Q: The target is ribonuclease 3-like protein 3 from Sesamum: MDHQQDLCLRSQEHHGEEETEEKSSSWDNLVEEIKGITGYEFRNPSLLRQAFTHCSYLDQDKTSTASYERLEYIGDAVLGFFMAKEHYAMYPDLAPGQLTKLRAANVDNEKLARVALKCRLHTFLRHRKPLLAGQIKEFEEAIVEYPVHSSGLVDAPKTLADIVESLVGAVYVDSNSMDITCKVFLPSLSV

The starting minibinder is: SRERRRRRRNQELLARLRAIQKRIARAIARGDDDEVERLFRQGQRIIKEYARENPDTVDDEFIQVLQIFDDLYFAFRYDREERRERR

Predicted starting complex, target first:
Amino acid sequence: MDHQQDLCLRSQEHHGEEETEEKSSSWDNLVEEIKGITGYEFRNPSLLRQAFTHCSYLDQDKTSTASYERLEYIGDAVLGFFMAKEHYAMYPDLAPGQLTKLRAANVDNEKLARVALKCRLHTFLRHRKPLLAGQIKEFEEAIVEYPVHSSGLVDAPKTLADIVESLVGAVYVDSNSMDITCKVFLPSLSV
Amino acid sequence: SRERRRRRRNQELLARLRAIQKRIARAIARGDDDEVERLFRQGQRIIKEYARENPDTVDDEFIQVLQIFDDLYFAFRYDREERRERR
Repeated sequence: MDHQQDLCLRSQEHHGEEETEEKSSSWDNLVEEIKGITGYEFRNPSLLRQAFTHCSYLDQDKTSTASYERLEYIGDAVLGFFMAKEHYAMYPDLAPGQLTKLRAANVDNEKLARVALKCRLHTFLRHRKPLLAGQIKEFEEAIVEYPVHSSGLVDAPKTLADIVESLVGAVYVDSNSMDITCKVFLPSLSV
Repeated sequence: SRERRRRRRNQELLARLRAIQKRIARAIARGDDDEVERLFRQGQRIIKEYARENPDTVDDEFIQVLQIFDDLYFAFRYDREERRERR
């Protein structure tokens, strides 16, 4: 077999198949680590493993139930509801347009990405995205100059925000409880 | 003009909100829950005044000020809950 004809495919599969850093880091203890971070103990650990599986980790199997996208989908709705519920009570005099913009600002890409970094959630993620580690490092260095928020001056990797949403979705699906899910994420939103 | 007076009023209200936010942050650090709650209510009254002076206006600066209020409120609830669990 000629090296040149298969190098691209073999490099991609070797990159995704070699999880040495992920095996040597936190993946083997994912359930215990997430319990330590969130205080939530999953009843179905498969949901937690799904929440930390990017579609790039999976071969060309198009089963979205194996990657985090559907959990991210429902997690986005859960975070939006939590924000709307809190803002409705906190700001009874705001108009709907102001409430809508405030909700969007509280779950923006940079805010959620900072939560992922603070909790070190990215260390549990299984993926085959060759540029992601560098993008995370650049983001981590860039936000040092913006201790609260950069107002769009820093590029936050979408994948960091995605895994916060997928973890939210996983807790909601596993617990079937908005109250439990909101309590789990209350401390995280104080970044 | 009338618009210039409204802009000055808005800046005064936002400055008062930012001052309250700093006081809230210090009260949280001291664990003074009663003062934190009092300051949040004071901030809500100023937010009410701003919202009434600017109906249906989506002002980026105002939204950014409110995001800080959100962060302070969630930090306060977490800190209070953590202290109560230790007792």

A: All structures here are predictions, and whether a substitution strengthens, weakens or maintains binding is computed rather than measured.

Q: What does Lys48→Asn + Tyr73→Asp, in the binder's second and third helices, do in round 1?

A: The modelled interface deteriorates sharply, so the start remains the baseline. Asn48 adds a hydrogen bond to the target's Asp93. Asp73 touches the target's Met90 as tyrosine did, but brings a negative charge near its Glu86. Repulsion may contribute, though neither substitution is isolated.

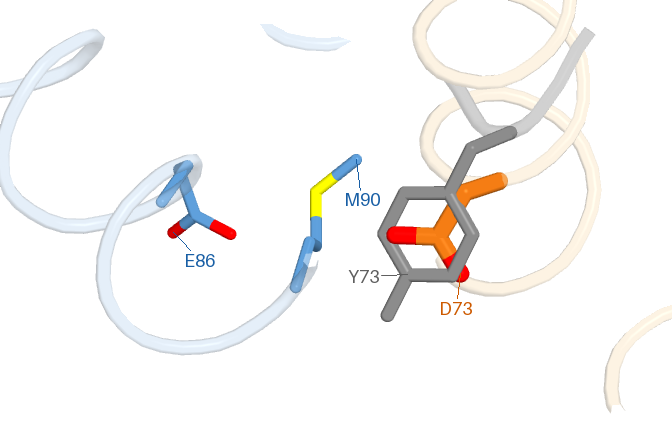
Tyr73→Asp beside Glu86 and Met90, with the old side chain gray, the new one orange and target residues blue. Dashes in these pictures mark polar contacts in a single prediction; the text counts only contacts that most of the models share.

Q: Round 2 tries Ile63→Asn + Arg77→Asn, both in the third helix. What happens?

A: The calculation strongly disfavors the pair and cannot place the binder reliably. Ile63 lay against the target's Lys101 and Leu102, while Arg77 formed a salt bridge with its Glu86. Short, polar asparagine probably replaces neither well.

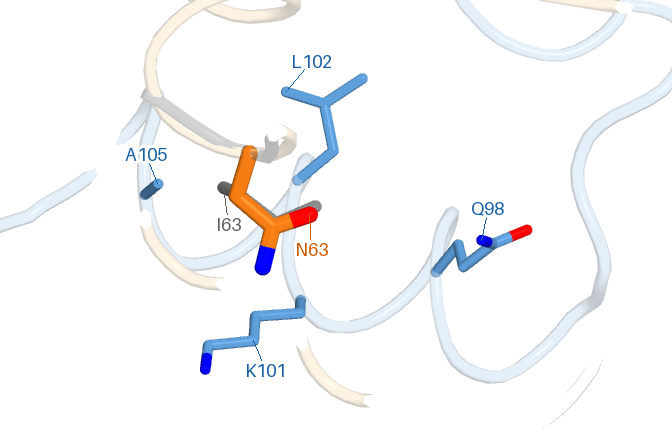
Ile63→Asn, laid onto the earlier pose, with the target's Gln98, Lys101, Leu102 and Ala105.

Q: And Phe62→Met + Ile63→Phe in round 3?

A: This is computed to be highly unfavorable, again without a dependable binding position. Phe62 rested on the target's Leu94, next to Ile63's site. Both replacements are hydrophobic, which suggests that shape also matters here.

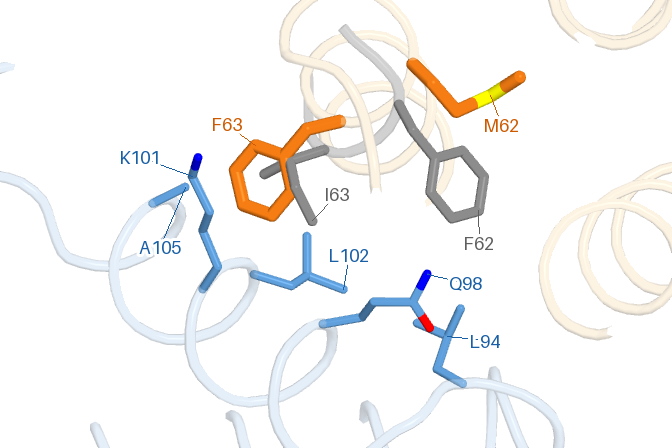
Ile63→Phe and Phe62→Met, laid onto the earlier pose, near the target's Leu94, Lys101 and Leu102.

Q: How does round 4, Leu66→Phe + Tyr78→Met, fare?

A: It is heavily disfavored by the calculation, and the binder's placement is uncertain. Leu66 sat among the target's Tyr91, Leu94 and Leu102, where a ring may be too bulky. Tyr78 covered the target's Pro187, and removing that ring could matter too.

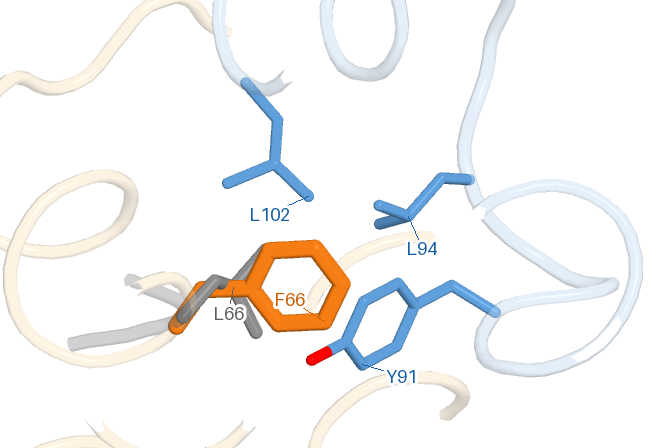
Leu66→Phe, laid onto the earlier pose, among the target's Tyr91, Leu94 and Leu102.

Q: What about Gln67→Val + Asp71→Arg in round 5?

A: The modelled interface improves, and this becomes the baseline. Val67 keeps glutamine's contact with the target's Ala105, without the hydrogen bond to its backbone. Arg71 gives up a salt bridge with the target's Lys111, now a nearby like charge, but reaches its Ser190 and Val191 and hydrogen-bonds to the latter's backbone. That reach may outweigh the losses, though Val67 could also contribute.

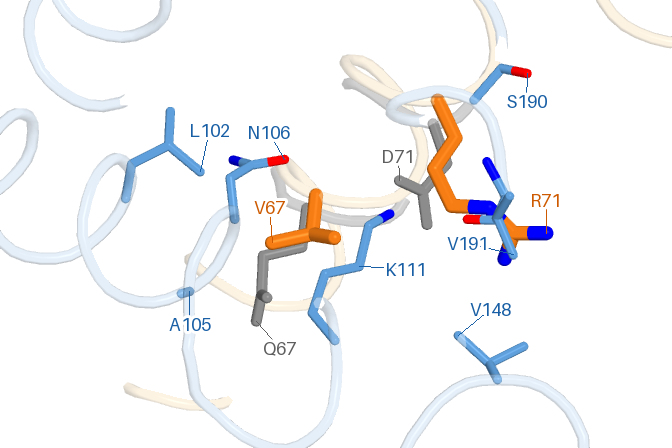
Asp71→Arg and Gln67→Val near the target's Ala105, Lys111, Ser190 and Val191.

Q: Round 6 brings Phe74→Ser + Glu85→Lys to the third helix. What follows?

A: The calculation finds a large deterioration. Phe74 nestled among the target's Phe82, Met83, Glu86, Leu186, Leu189 and Ser190, whereas serine reaches only Ser190. Vacating this mostly hydrophobic pocket is probably costly. Lys85 also loses glutamate's salt bridge with the target's Lys183.

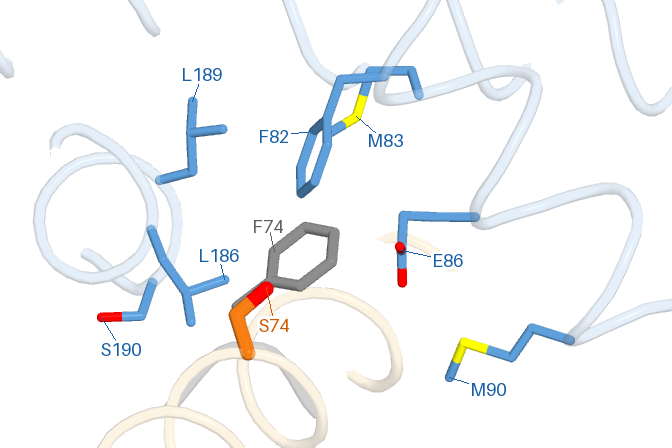
Phe74→Ser with target residues including Phe82, Met83, Leu186 and Ser190.

Q: What comes of Val58→Thr + Asp70→Tyr in round 7?

A: They are computed to be very unfavorable. In the binder's loop, Thr58 still touches the target's Lys101 and adds a backbone hydrogen bond. Tyr70 gains packing but loses aspartate's side-chain hydrogen bonds to the target's His87, Tyr91 and Asn106, while the binder's Arg71 loses its hold on Ser190 and Val191. A large ring seems ill suited to this polar site.

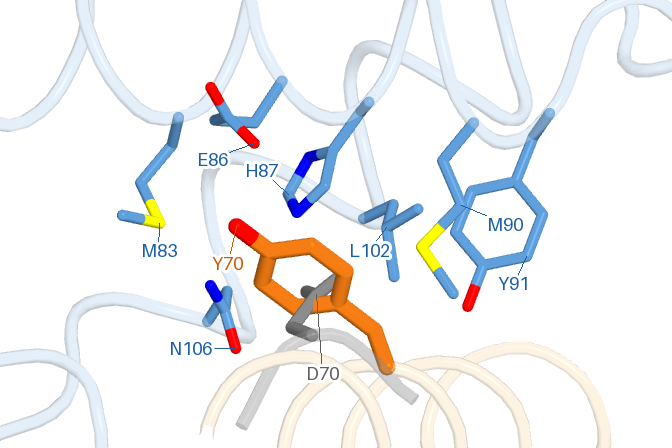
Asp70→Tyr near the target's His87, Met90, Tyr91 and Asn106.

Q: And round 8, Val58→His + Val67→Asn?

A: The pair is disfavored by the calculation. His58 lies against the target's Lys101 as valine did, but Asn67 only grazes its Ala105. Looser packing there is a plausible cause.

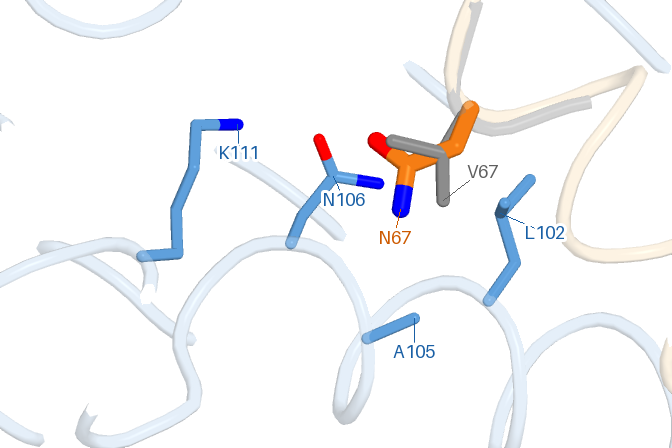
Val67→Asn near the target's Leu102, Ala105, Asn106 and Lys111.

Q: Round 9 is Phe62→Asp + Asp70→His. What is predicted?

A: A steep deterioration of the modelled interface. Asp62 abandons the target's Leu94, a hydrophobic partner unsuited to a charge. Of aspartate's side-chain hydrogen bonds, His70 keeps only the one to the target's His87, although its backbone bonds to Tyr91. Either loss could be responsible.

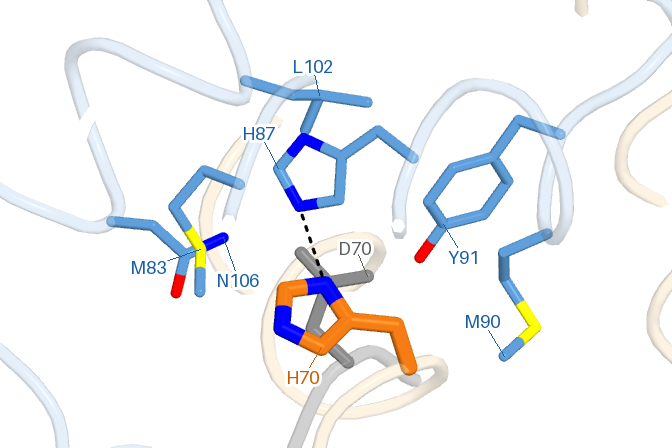
Asp70→His near the target's His87, Met90, Tyr91 and Asn106.

Q: What does Ala51→Trp + Phe69→Glu do in round 10?

A: The calculation disfavors it by a wide margin. Both positions, in the second and third helices, only skimmed the target. Trp51 now presses on the target's Leu94 and Gln98, and Glu69 on its Tyr91. The binder shifts, and its Ile47, Phe62 and Ile63 each lose a contact, perhaps because tryptophan needs too much room.

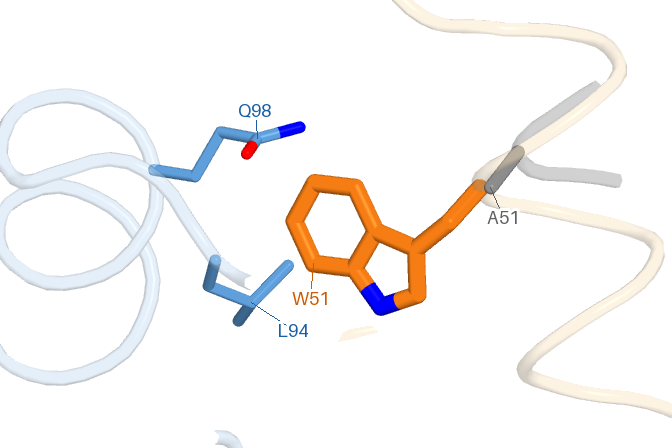
Ala51→Trp beside the target's Leu94 and Gln98, with the old binder laid onto the new pose.

Q: How about Pro55→Ser + Asp60→Glu in round 11?

A: The modelled interface is about as good as before, and the baseline stays. Loop position 55 brushes the target's Ala95 either way. Glu60 loses aspartate's salt bridge with the target's Lys101, so that bridge appears dispensable.

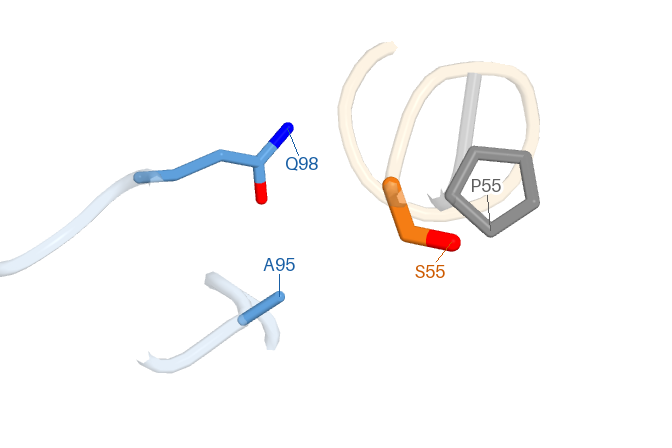
Pro55→Ser near the target's Ala95 and Gln98.

Q: And Phe69→Ile + Tyr73→His in round 12?

A: This is computed to be roughly neutral and is not kept. Ile69, like phenylalanine, hardly meets the target, and His73 preserves tyrosine's contact with the target's Met90. One ring apparently stands in for the other.

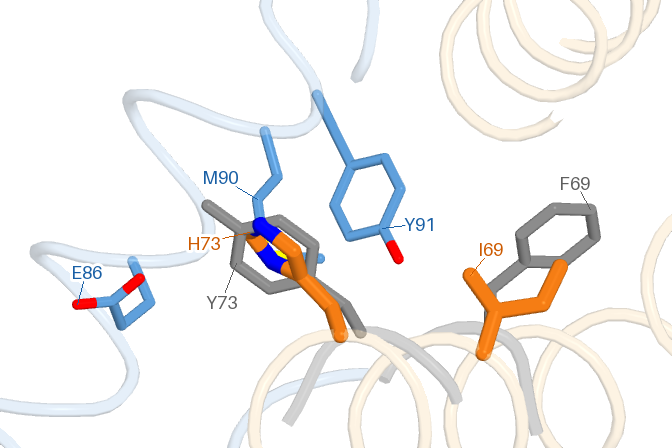
Tyr73→His and Phe69→Ile near the target's Glu86, Met90 and Tyr91.

Q: Round 13 makes Val67→Ala + Arg71→His. What results?

A: The modelled interface deteriorates. His71 still contacts the target's Ser190 and Val191, hydrogen-bonding to both backbones, while the smaller Ala67 scarcely reaches its Ala105. As in round 8, weaker packing at 67 may be the cause, though histidine's share is unknown.

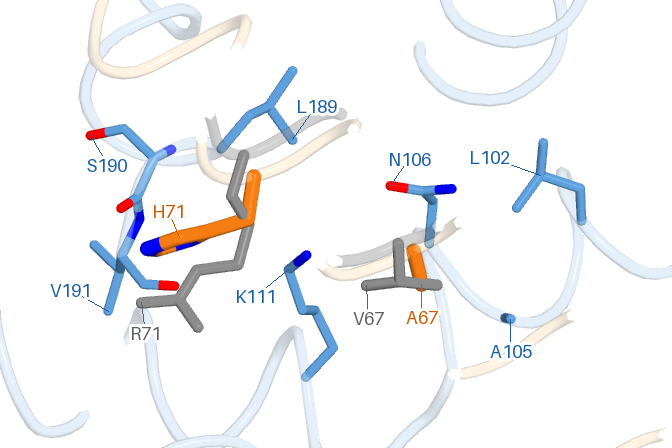
Arg71→His and Val67→Ala near the target's Ala105, Lys111, Ser190 and Val191.

Q: What does Tyr73→Asn + Arg77→Gln give in round 14?

A: The pair is favored by the calculation and becomes the baseline. Asn73 trades contact with the target's Met90 for a hydrogen bond to its Glu86. Gln77 replaces arginine's salt bridge with another hydrogen bond to Glu86 and touches the target's Leu186. The binder's Phe40 and Gln44 now pack against Met90. Neutral amides can donate hydrogen bonds to a carboxylate, which may explain why this pair suits Glu86.

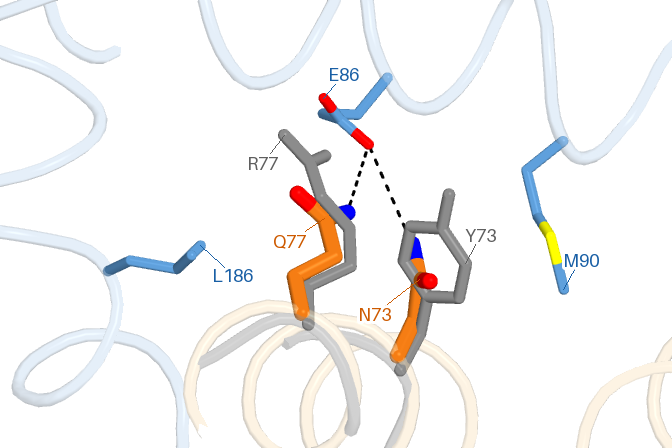
Arg77→Gln and Tyr73→Asn with the target's Glu86, Met90 and Leu186.

Q: And Gly31→Glu + Asp34→Ala in round 15?

A: The calculation sees essentially no change, so the baseline stands. These positions, in a loop and the second helix, make no lasting contact with the target before or after.

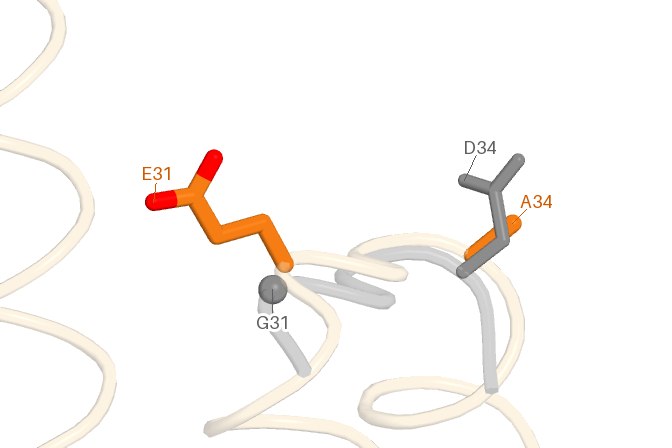
Gly31→Glu and Asp34→Ala, with no target residue close enough to draw.

Q: How does Lys48→Asn + Leu66→Ile fare in round 16?

A: It is computed to be strongly unfavorable. Asn48 still touches the target's Asp93. Ile66 keeps contact with the target's Tyr91 and Leu102 but loses Leu94 and a backbone hydrogen bond to Tyr91, perhaps because it branches differently. However, Asn48 also featured in round 1, so losing lysine's charge near Asp93 may matter.

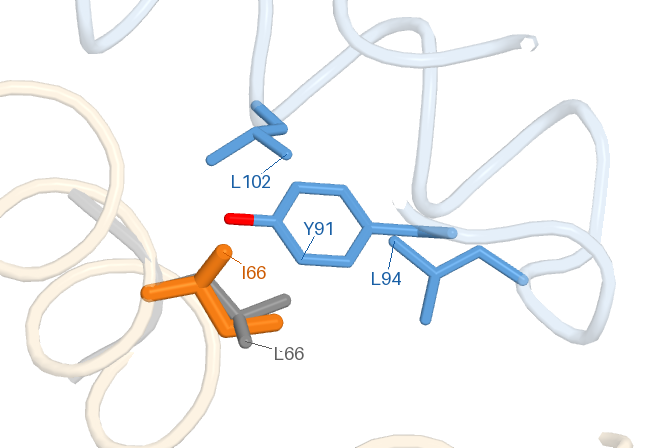
Leu66→Ile among the target's Tyr91, Leu94 and Leu102.

Q: Which design is best overall?

A: The round 14 baseline, carrying Gln67→Val + Asp71→Arg + Tyr73→Asn + Arg77→Gln. It is predicted to improve on the start, with a confidently modelled interface: SRERRRRRRNQELLARLRAIQKRIARAIARGDDDEVERLFRQGQRIIKEYARENPDTVDDEFIQVLVIFDRLNFAFQYDREERRERR

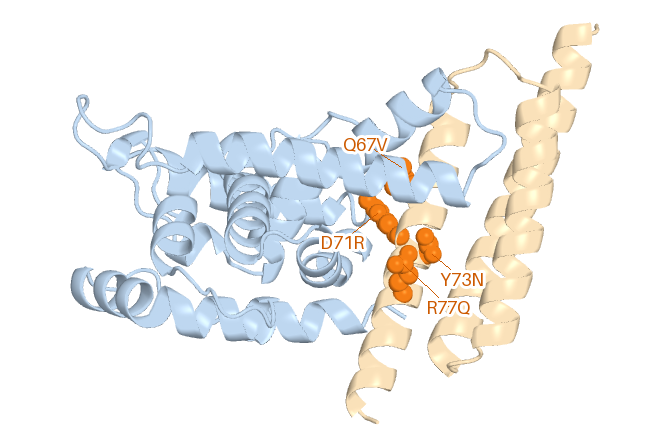
The final complex, with the target pale blue, the binder pale orange and side chains differing from the start as orange spheres.

Q: What does this target want from a binder?

A: Since substitutions came in pairs, individual preferences are inferences. The predictions favor well-fitted hydrophobic side chains along the binder's third helix: Phe62, Ile63 and Leu66 against the target's Leu94 and Leu102, Val67 against its Ala105, Phe74 in the pocket by its Phe82 and Leu186, and Tyr78 over its Pro187.

Among polar binder residues, they favor Asp70 bonding to the target's His87, Tyr91 and Asn106, Arg71 reaching its Val191, Asn73 and Gln77 bonding to its Glu86, and Lys48 beside its Asp93.

They disfavor reshaping the hydrophobic anchors, rings at 70, tryptophan at 51 and negative charge at 73. Binder positions 31, 34, 55 and 60 appear tolerant of the substitutions tried.